# Tuning a minibinder against a Paenibacillus sugar deacetylase

The target is a sugar deacetylase from Paenibacillus.

Target sequence: MGTVKKQGLSRTAGWLVLAALGAALFIQPGPAGAAAAEAGERVRLPAGMQVEHAVPAPKASKKLAIVIDDLGNDMDGTQEIMNMPIKLTVAVMPFMRTTERDARMAHERGFDVLVHLPMEPNHGKPEWLGPGAIMSSLSDSEVRTRVEQAIDNVPYAVGINNHMGSKITADPRIMSIVLDVCRERGLFFLDSRTNYKTVVGKLCKEKGMPDIGNQFFLDDQYNQQHISKQMGKVMNWMRDHDSCIIIGHVGVPGTKTAGVIRGSIKQMPQDVEYVTLSEFVRNQSGNPILRGLWP

Starting binder: RPLTSDQQDALETLKSMRREAEKGNLFFGAGINLAAIADSIDSGEPPDFDDFEESAGDYSSMSREELIARLDELIAQIEALAAE

Folding the sequences together gives this model.
């Protein structure tokens, strides 16, 4: 939705609305409010006392999950991503030439693997969806079958996210089925937030599933300056927030995205920990809705 | 004459897109607008991607072969600027 949201603000505003809702979910009044008076922030002693007492500050209290989409296609940036010295999550497209290779390689490196499920967008070519795409024209049973086959095709998967999917993520019939299959198979769903009218968060709440979505895309424009600017926004976000999920891609932006990620490691605030997405979800276990769904 | 940083960035993006199209990987999304790059070559100004949404990828109606031909045209145009 570039033109209607073509101002950086419109895409940012759509994501900021979702990010603000996501930030509200992270700022639960319970333990966090009590922790400001209790343990966490209250035990965050004046800097001098922490140094003098040699009490280690809690290690990395903030969590950053970086998700890299479009694996399975042997595209530019794949090797650079696989060689990252930080924990990543990779989203691997099913039924592609390097699906099994990329999933195995990521798993062996301690990364999480997602099924990168092709889903019909509002606009764009059908050829860009890839095999097994979830389309609005499918029956309920066809949707279920395609989701199950995609999960079976991608080894080590701990979750699913959408490849494109601006039309499907706004469709309550189809997304209800997708989420039901995720629940039955013990997988979480990451909403890649390609449409601000997404119904995923509402359905996850109704089904008692984790509501997980990205705050930023790194490479929604493929130029170097934009990708660097987006990482700067991530670093600023982490100054004021305890958690962030970001999405980048292999392919046309892939080497630039990987380069920006690698270059950012030494510049990231030291209280930020890079986590896999499953670790991210477990770290939110203080949220009663999320705890009830995920082990 | 060296390319500007924006021209070099566009050239790298087009070459990657061409390489992926040769492999049959057509998952380009909305991250590039070929017309905006063409206008940038003619004007010398950085490309304006703000109108990108309505194009939905201005290559969306092209065959793979048409896309490669268009990419080759744009690549050659940028490379000609470096030779001037």
């Amino acid at each position: 939705m570039g033109t209607v949201k073509k101002q950086g603000l419109s895409r940012t505003a759509g994501w900021l609305v979702l990010a603000a809702l996501g930030a509200a979910l992270f700022i639960q009044p319970g333990p966090a409010g009590a922790a400001a008076a209790e343990a966490g922030e209250r035990v965050r002693l004046p800097a001098g006392m922490q140094v003098e007492h040699a009490v280690p500050a809690p290690k990395a209290s903030k969590k950053l999950a970086i998700v890299i989409d479009d694996l399975g296609n042997d595209m530019d940036g794949t090797q650079e991503i696989m060689n990252m010295p930080i924990k990543l999550t990779v989203a691997v497209m099913p039924f592609m030439r390097t699906t099994e290779r990329d999933a195995r390689m990521a798993h062996e490196r301690g990364f999480d693997v997602l099924v990168h499920l092709p889903m019909e967008p509002n606009h764009g070519k059908p050829e860009w969806l890839g095999p097994g795409a979830i389309m609005s024209s499918l029956s309920d049973s066809e949707v279920r079958t395609r989701v199950e086959q995609a999960i079976d095709n991608v080894p080590y998967a701990v979750g699913i996210n959408n490849h494109m999917g601006s039309k499907i993520t706004a469709d309550p019939r189809i997304m209800s089925i997708v989420l039901d299959v995720c629940r039955e198979r013990g997988l979480f769903f990451l909403d890649s937030r390609t449409n601000y009218k997404t119904v995923v968060g509402k359905l996850c709440k109704e089904k008692g599933m984790p509501d997980i979505g990205n705050q930023f895309f790194l490479d929604d424009q493929y130029n170097q300056q934009h990708i660097s600017k987006q990482m700067g926004k991530v670093m600023n976000w982490m100054r004021d927030h305890d958690s962030c999920i970001i999405i980048g891609h292999v392919g046309v932006p892939g080497t630039k995205t990987a380069g920006v990620i690698r270059g950012s490691i030494k510049q990231m605030p030291q209280d930020v920990e890079y986590v896999t997405l499953s670790e991210f979800v477990r770290n939110q276990s203080g949220n009663p809705i999320l705890r009830g769904l995920w082990p | 004459r060296p390319l500007t940083s924006d021209q070099q960035d566009a050239l790298e993006t087009l070459k990657s897109m061409r390489r992926e199209a040769e492999k049959g990987n057509l998952f380009f999304g909305a991250g590039i607008n070929l017309a905006a790059i063409a206008d940038s070559i003619d004007s010398g100004e950085p490309p304006d991607f703000d109108d990108f949404e309505e194009s939905a990828g201005d290559y969306s109606s092209m065959s793979r072969e048409e896309l490669i031909a268009r990419l080759d045209e744009l690549i050659a145009q940028i490379e000609a600027l470096a030779a001037e």

Nothing here is measured in a lab: every structure and outcome is a computed prediction.

## The acidic residues of helix 1

The first mutant changes binder Asp9 to Asn and Glu20 to Ala, and it ranks lower than the start. Uncharged Asn9 loses the salt bridge to target Lys256 and the hydrogen bond to the backbone of target Gln224. Ala20 still rests against target Met75 but cannot bond to the backbone of target Asp76. Either mutation could be responsible.

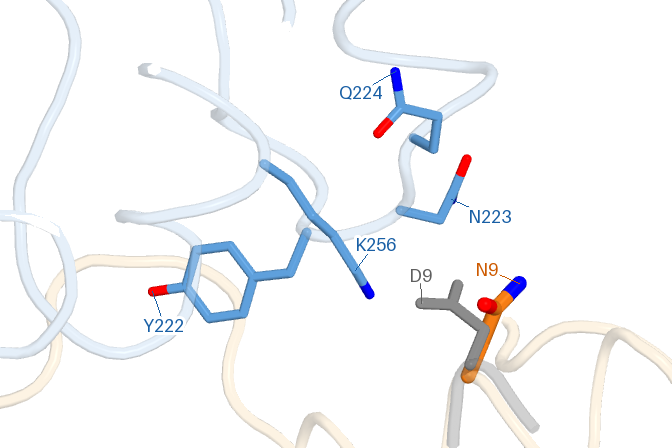
Asp9 to Asn, with the old side chain in gray, the new one in orange, and target residues including Gln224 and Lys256 in blue. Each close-up shows one of several predicted models, with close polar atoms joined by dashes; the text goes by what most predictions agree on, which may be fewer bonds.

Changing Asp9 to Glu and Glu20 to Asp is also a predicted loss. Both charges survive, so side-chain length may matter, but the binder's placement is too uncertain for contacts to explain it.

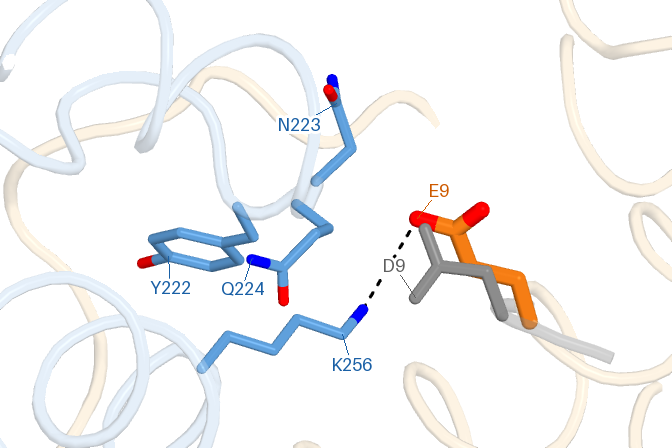
Asp9 to Glu, beside target Asn223, Gln224 and Lys256.

Asp9 to Leu with Glu20 to Gln ranks far lower. Both acids are gone, though again there is no reliable pose to interpret. The starting design remains the current lead.

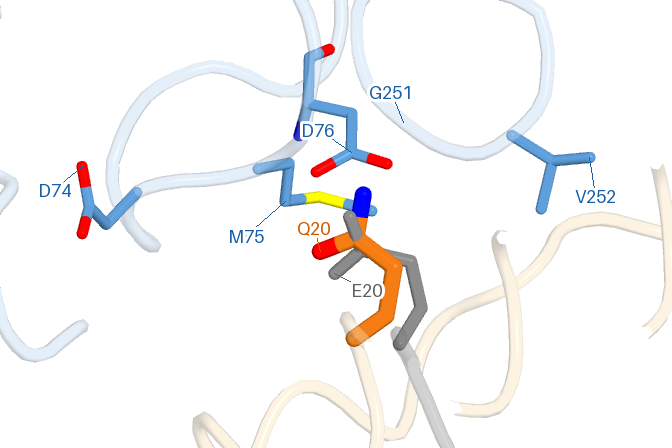
Glu20 to Gln, with target Met75, Asp76 and Val252.

## Helix 3

Gly57 to Leu with Ser60 to Met is a predicted gain and becomes the current lead. The mutated sites explain little: position 57 has no stable target contact before or after, and Met60 only grazes target Lys125, to which Ser60's backbone was bonded. The benefit may come from a shift of the binder, which brings its Met17 against target Tyr222 and lets its Asn33 bond to the target backbone at Asp220 and Tyr222.

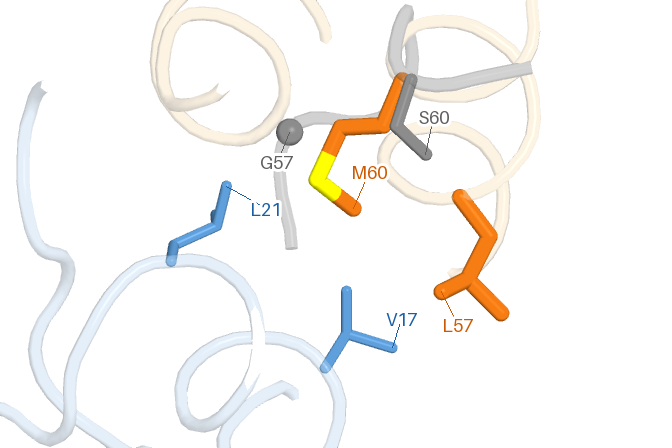
Ser60 to Met and Gly57 to Leu, with target Val17 and Leu21 and the old binder overlaid on the new pose.

## The binder's phenylalanines and their neighbors

Mutating Phe28 to Ile and Phe49 to Asn brings a large predicted loss. Phe28 nestles among target His123, Gly124, Trp128 and Met164, while the smaller Ile keeps only Trp128. Asn49 holds on to target Gln221 but not Asn223. Thinner packing at both sites is a plausible cause.

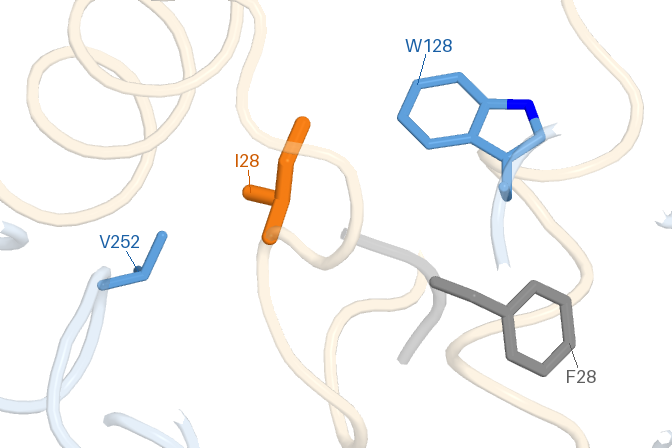
Phe28 to Ile, with target Trp128 and Val252 and the old binder overlaid on the new pose.

Thr13 to Asp with Phe49 to Gln is predicted to be harmful. Asp13 turns a hydrogen bond with target Lys256 into a salt bridge, but binder Asp9 loses its own bridge, suggesting that the two acids compete for one lysine. Gln49 only brushes target Gln221, where the ring used to pack.

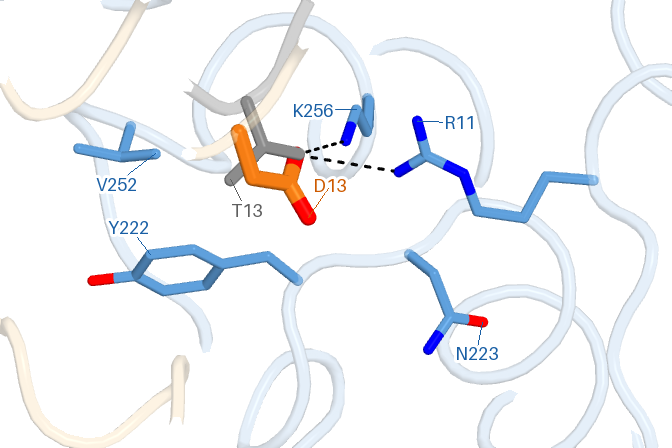
Thr13 to Asp, near target Tyr222 and Lys256.

With Phe27 to Asn and Phe28 to Glu, the binder ranks higher and becomes the current lead. Phe27 hardly reaches target Asp70, whereas Asn27 hydrogen-bonds to it. Glu28 keeps contact with target Met164, adds Pro121 and bonds to Ser166. This patch seems to suit side chains that can pair with its polar groups, though neither mutation can take sole credit.

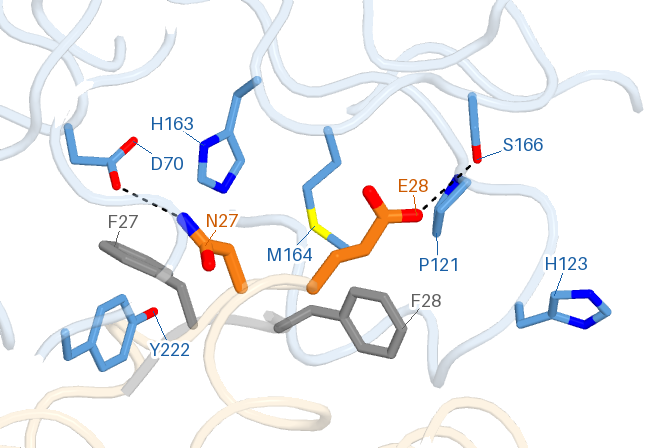
Phe27 to Asn and Phe28 to Glu, among target Asp70, Pro121, Met164 and Ser166.

Glu28 to Leu with Met62 to Gln is a predicted loss. Leucine's side chain cannot bond to target Ser166, and it only skims Met164. Gln62 gives up faint contacts around target Trp128, and the shifted binder loses two hydrogen bonds to target Asn73, which may add to the cost.

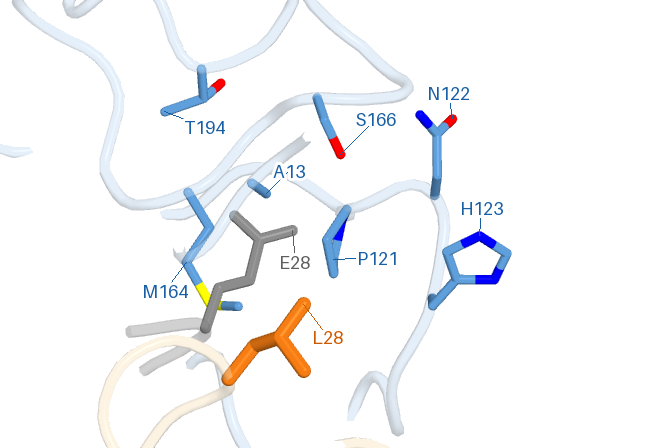
Glu28 to Leu, with target Pro121, Met164 and Ser166.

Ala30 to Ile with Phe49 to Tyr is predicted to be helpful, and both join the current lead. Ile30 keeps the backbone hydrogen bond to target Tyr222 and adds hydrophobic packing against target Val252. Tyr49 keeps a ring on target Gln221 and, now carrying a hydroxyl, bonds to Asn223. Each adds a contact while preserving the old one, which may explain the gain.

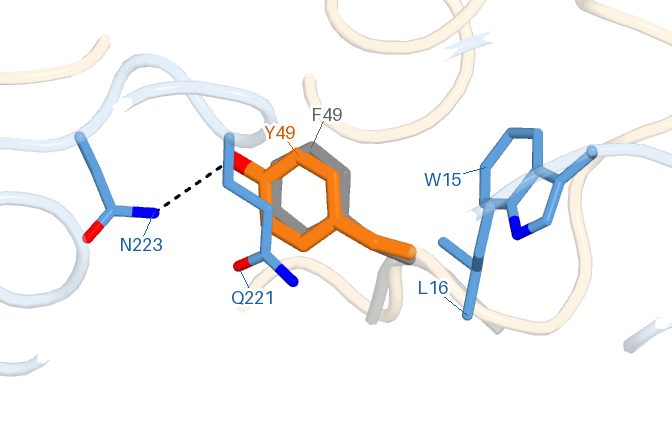
Phe49 to Tyr, with target Gln221 and Asn223 and the old binder overlaid on the new pose.

## Around target Asp76

Glu20 to Asp with Asn33 to Glu ranks far lower. The shorter Asp20 bonds to the target backbone at Val252 instead of Asp76. Glu33, lacking asparagine's amide donor, keeps the bond to target Tyr222 but loses the one to Asp220. The pose shifts too, pulling binder Thr13 off target Tyr222 and Lys256.

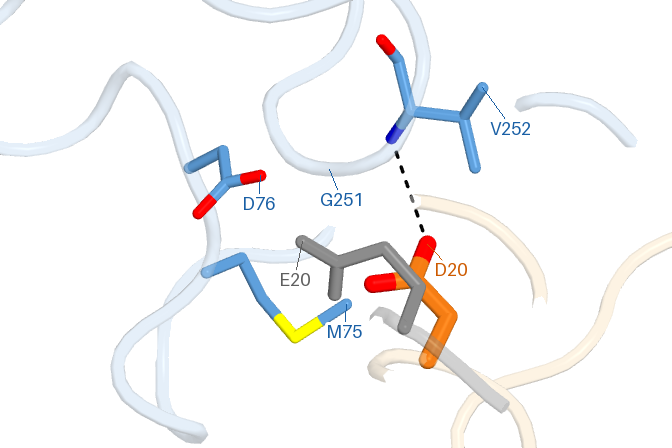
Glu20 to Asp, beside target Met75, Asp76 and Val252.

Changing Arg19 to Tyr and Glu54 to Arg gives a large predicted loss. Tyrosine cannot replace arginine's salt bridge to target Asp76, and binder Lys23 loses its bridge to the same acid. Position 54 gives up only glancing contact with target Lys5 and Lys6, so the broken bridges look the likelier cause.

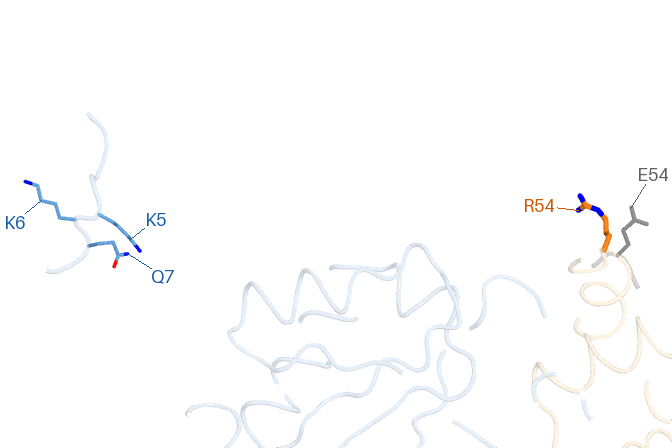
Glu54 to Arg, with target Lys5, Lys6 and Gln7.

Glu20 to Asn with Glu54 to Ala is predicted to be harmful. Asn20 lies against target Met75 and Val252 but misses the backbone of Asp76. Binder Lys23 again loses its salt bridge, and binder Asn25 its bonds to target Asn73. Position 54 has little contact to lose, so Glu20 may be what steadies this network, despite sitting near another negative charge.

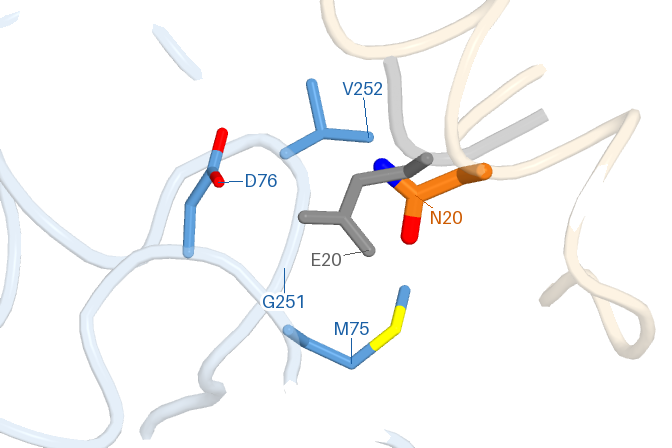
Glu20 to Asn, near target Met75, Asp76 and Val252.

## Along target Tyr222, Val252 and Lys256

Ser16 to Ala with Gly29 to Asp ranks about the same, and the current lead stays. Ala16 still touches target Val252 but no longer bonds to its backbone, while Asp29 settles against target Tyr222. New packing may offset the lost hydrogen bonds, which include binder Asn27's to target Asp70 and binder Tyr49's to target Asn223.

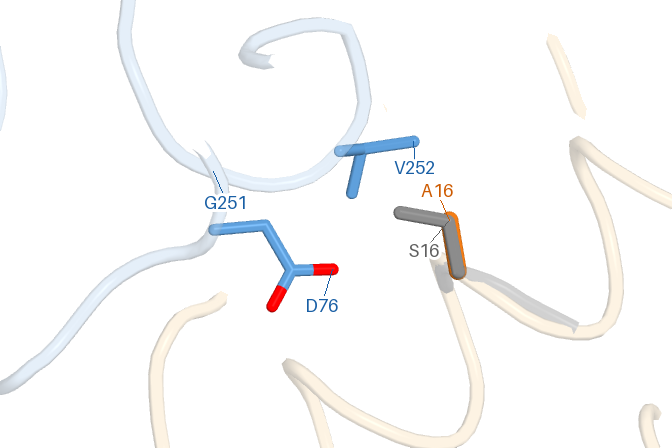
Ser16 to Ala, with target Asp76, Gly251 and Val252.

Pairing Ser16 to Ala with Tyr49 to Phe is predicted to be harmless, though it is not carried forward. The hydrogen bonds to target Val252 and Asn223 go while the packing stays, so both bonds look dispensable. That hints that Ile30 mattered more than Tyr49 when the two arrived together.

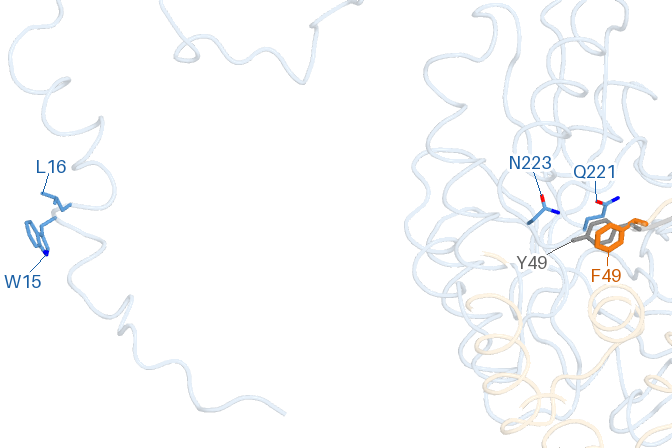
Tyr49 to Phe, beside target Gln221 and Asn223.

The mutant carrying Leu26 to Glu and Gly29 to Tyr ranks lower. Glu26 keeps leucine's contact with target Trp128, but puts a charge against it. Bulky Tyr29 reaches target Asp220, Tyr222 and His249, apparently at the expense of binder Ile30, which loses its hold on Tyr222 and Val252.

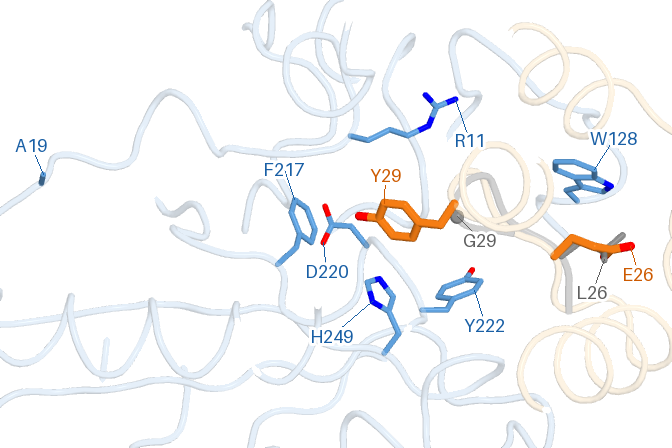
Gly29 to Tyr and Leu26 to Glu, with target Trp128, Asp220, Tyr222 and His249.

Asp9 to Glu with Asp50 to Leu leaves the ranking essentially unchanged, and the current lead stands. Glu9 preserves the salt bridge to target Lys256 and the bond to the backbone of target Gln224, while position 50 merely grazes the target either way. This suggests that the earlier loss with Glu9 owed more to its partner, Glu20 to Asp, although the surrounding design has changed since.

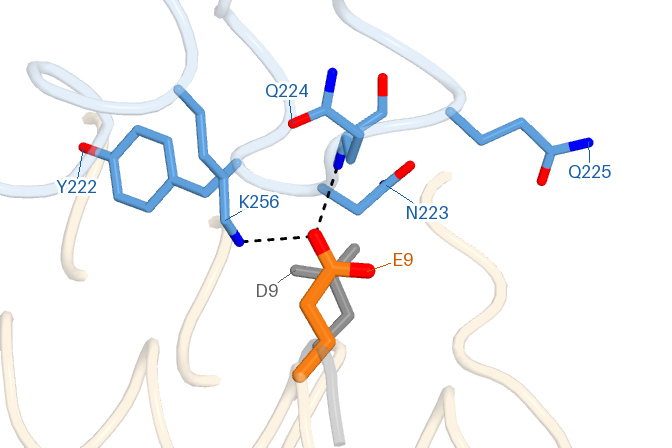
Asp9 to Glu, with target Asn223, Gln224 and Lys256.

## What this target wants from a binder

The best design carries Phe27 to Asn, Phe28 to Glu, Ala30 to Ile, Phe49 to Tyr, Gly57 to Leu and Ser60 to Met. It ranks far higher than the start, and its interface is confidently predicted.

Final binder: RPLTSDQQDALETLKSMRREAEKGNLNEGIGINLAAIADSIDSGEPPDYDDFEESALDYMSMSREELIARLDELIAQIEALAAE

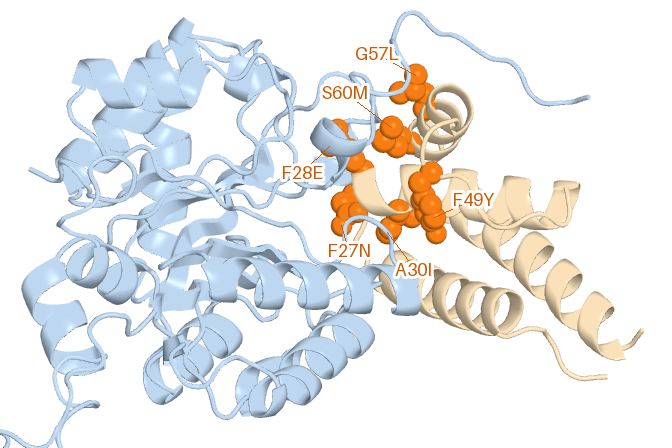
The whole final complex, with the target in pale blue, the binder in pale orange and the side chains that differ from the start as orange spheres.

On helix 1, the predictions favor an acid at binder position 9 facing target Lys256, with neutral Thr13 beside it, and the positive Arg19 and Lys23 facing target Asp76. They also favor Glu20, which reaches the backbone of that aspartate: every mutant replacing it ranks lower, though always alongside a second mutation.

Further along the binder, they favor polar Asn27 and Glu28 near target Asp70 and Met164, hydrophobic Ile30 on target Val252, and the amide of Asn33 against the target backbone at Asp220 and Tyr222. Binder position 49 does best with an aromatic ring, Phe or Tyr, on target Gln221. Binder Leu57 and Met60 are favored as a pair and end up against target His123 and Trp128.

With the caution that all mutations come in pairs, the predictions argue against removing the charges at binder positions 9 and 19, adding an acid at 13 or 33, placing Ile or Leu at 28 or an amide at 49, and crowding Ile30 with a large neighbor.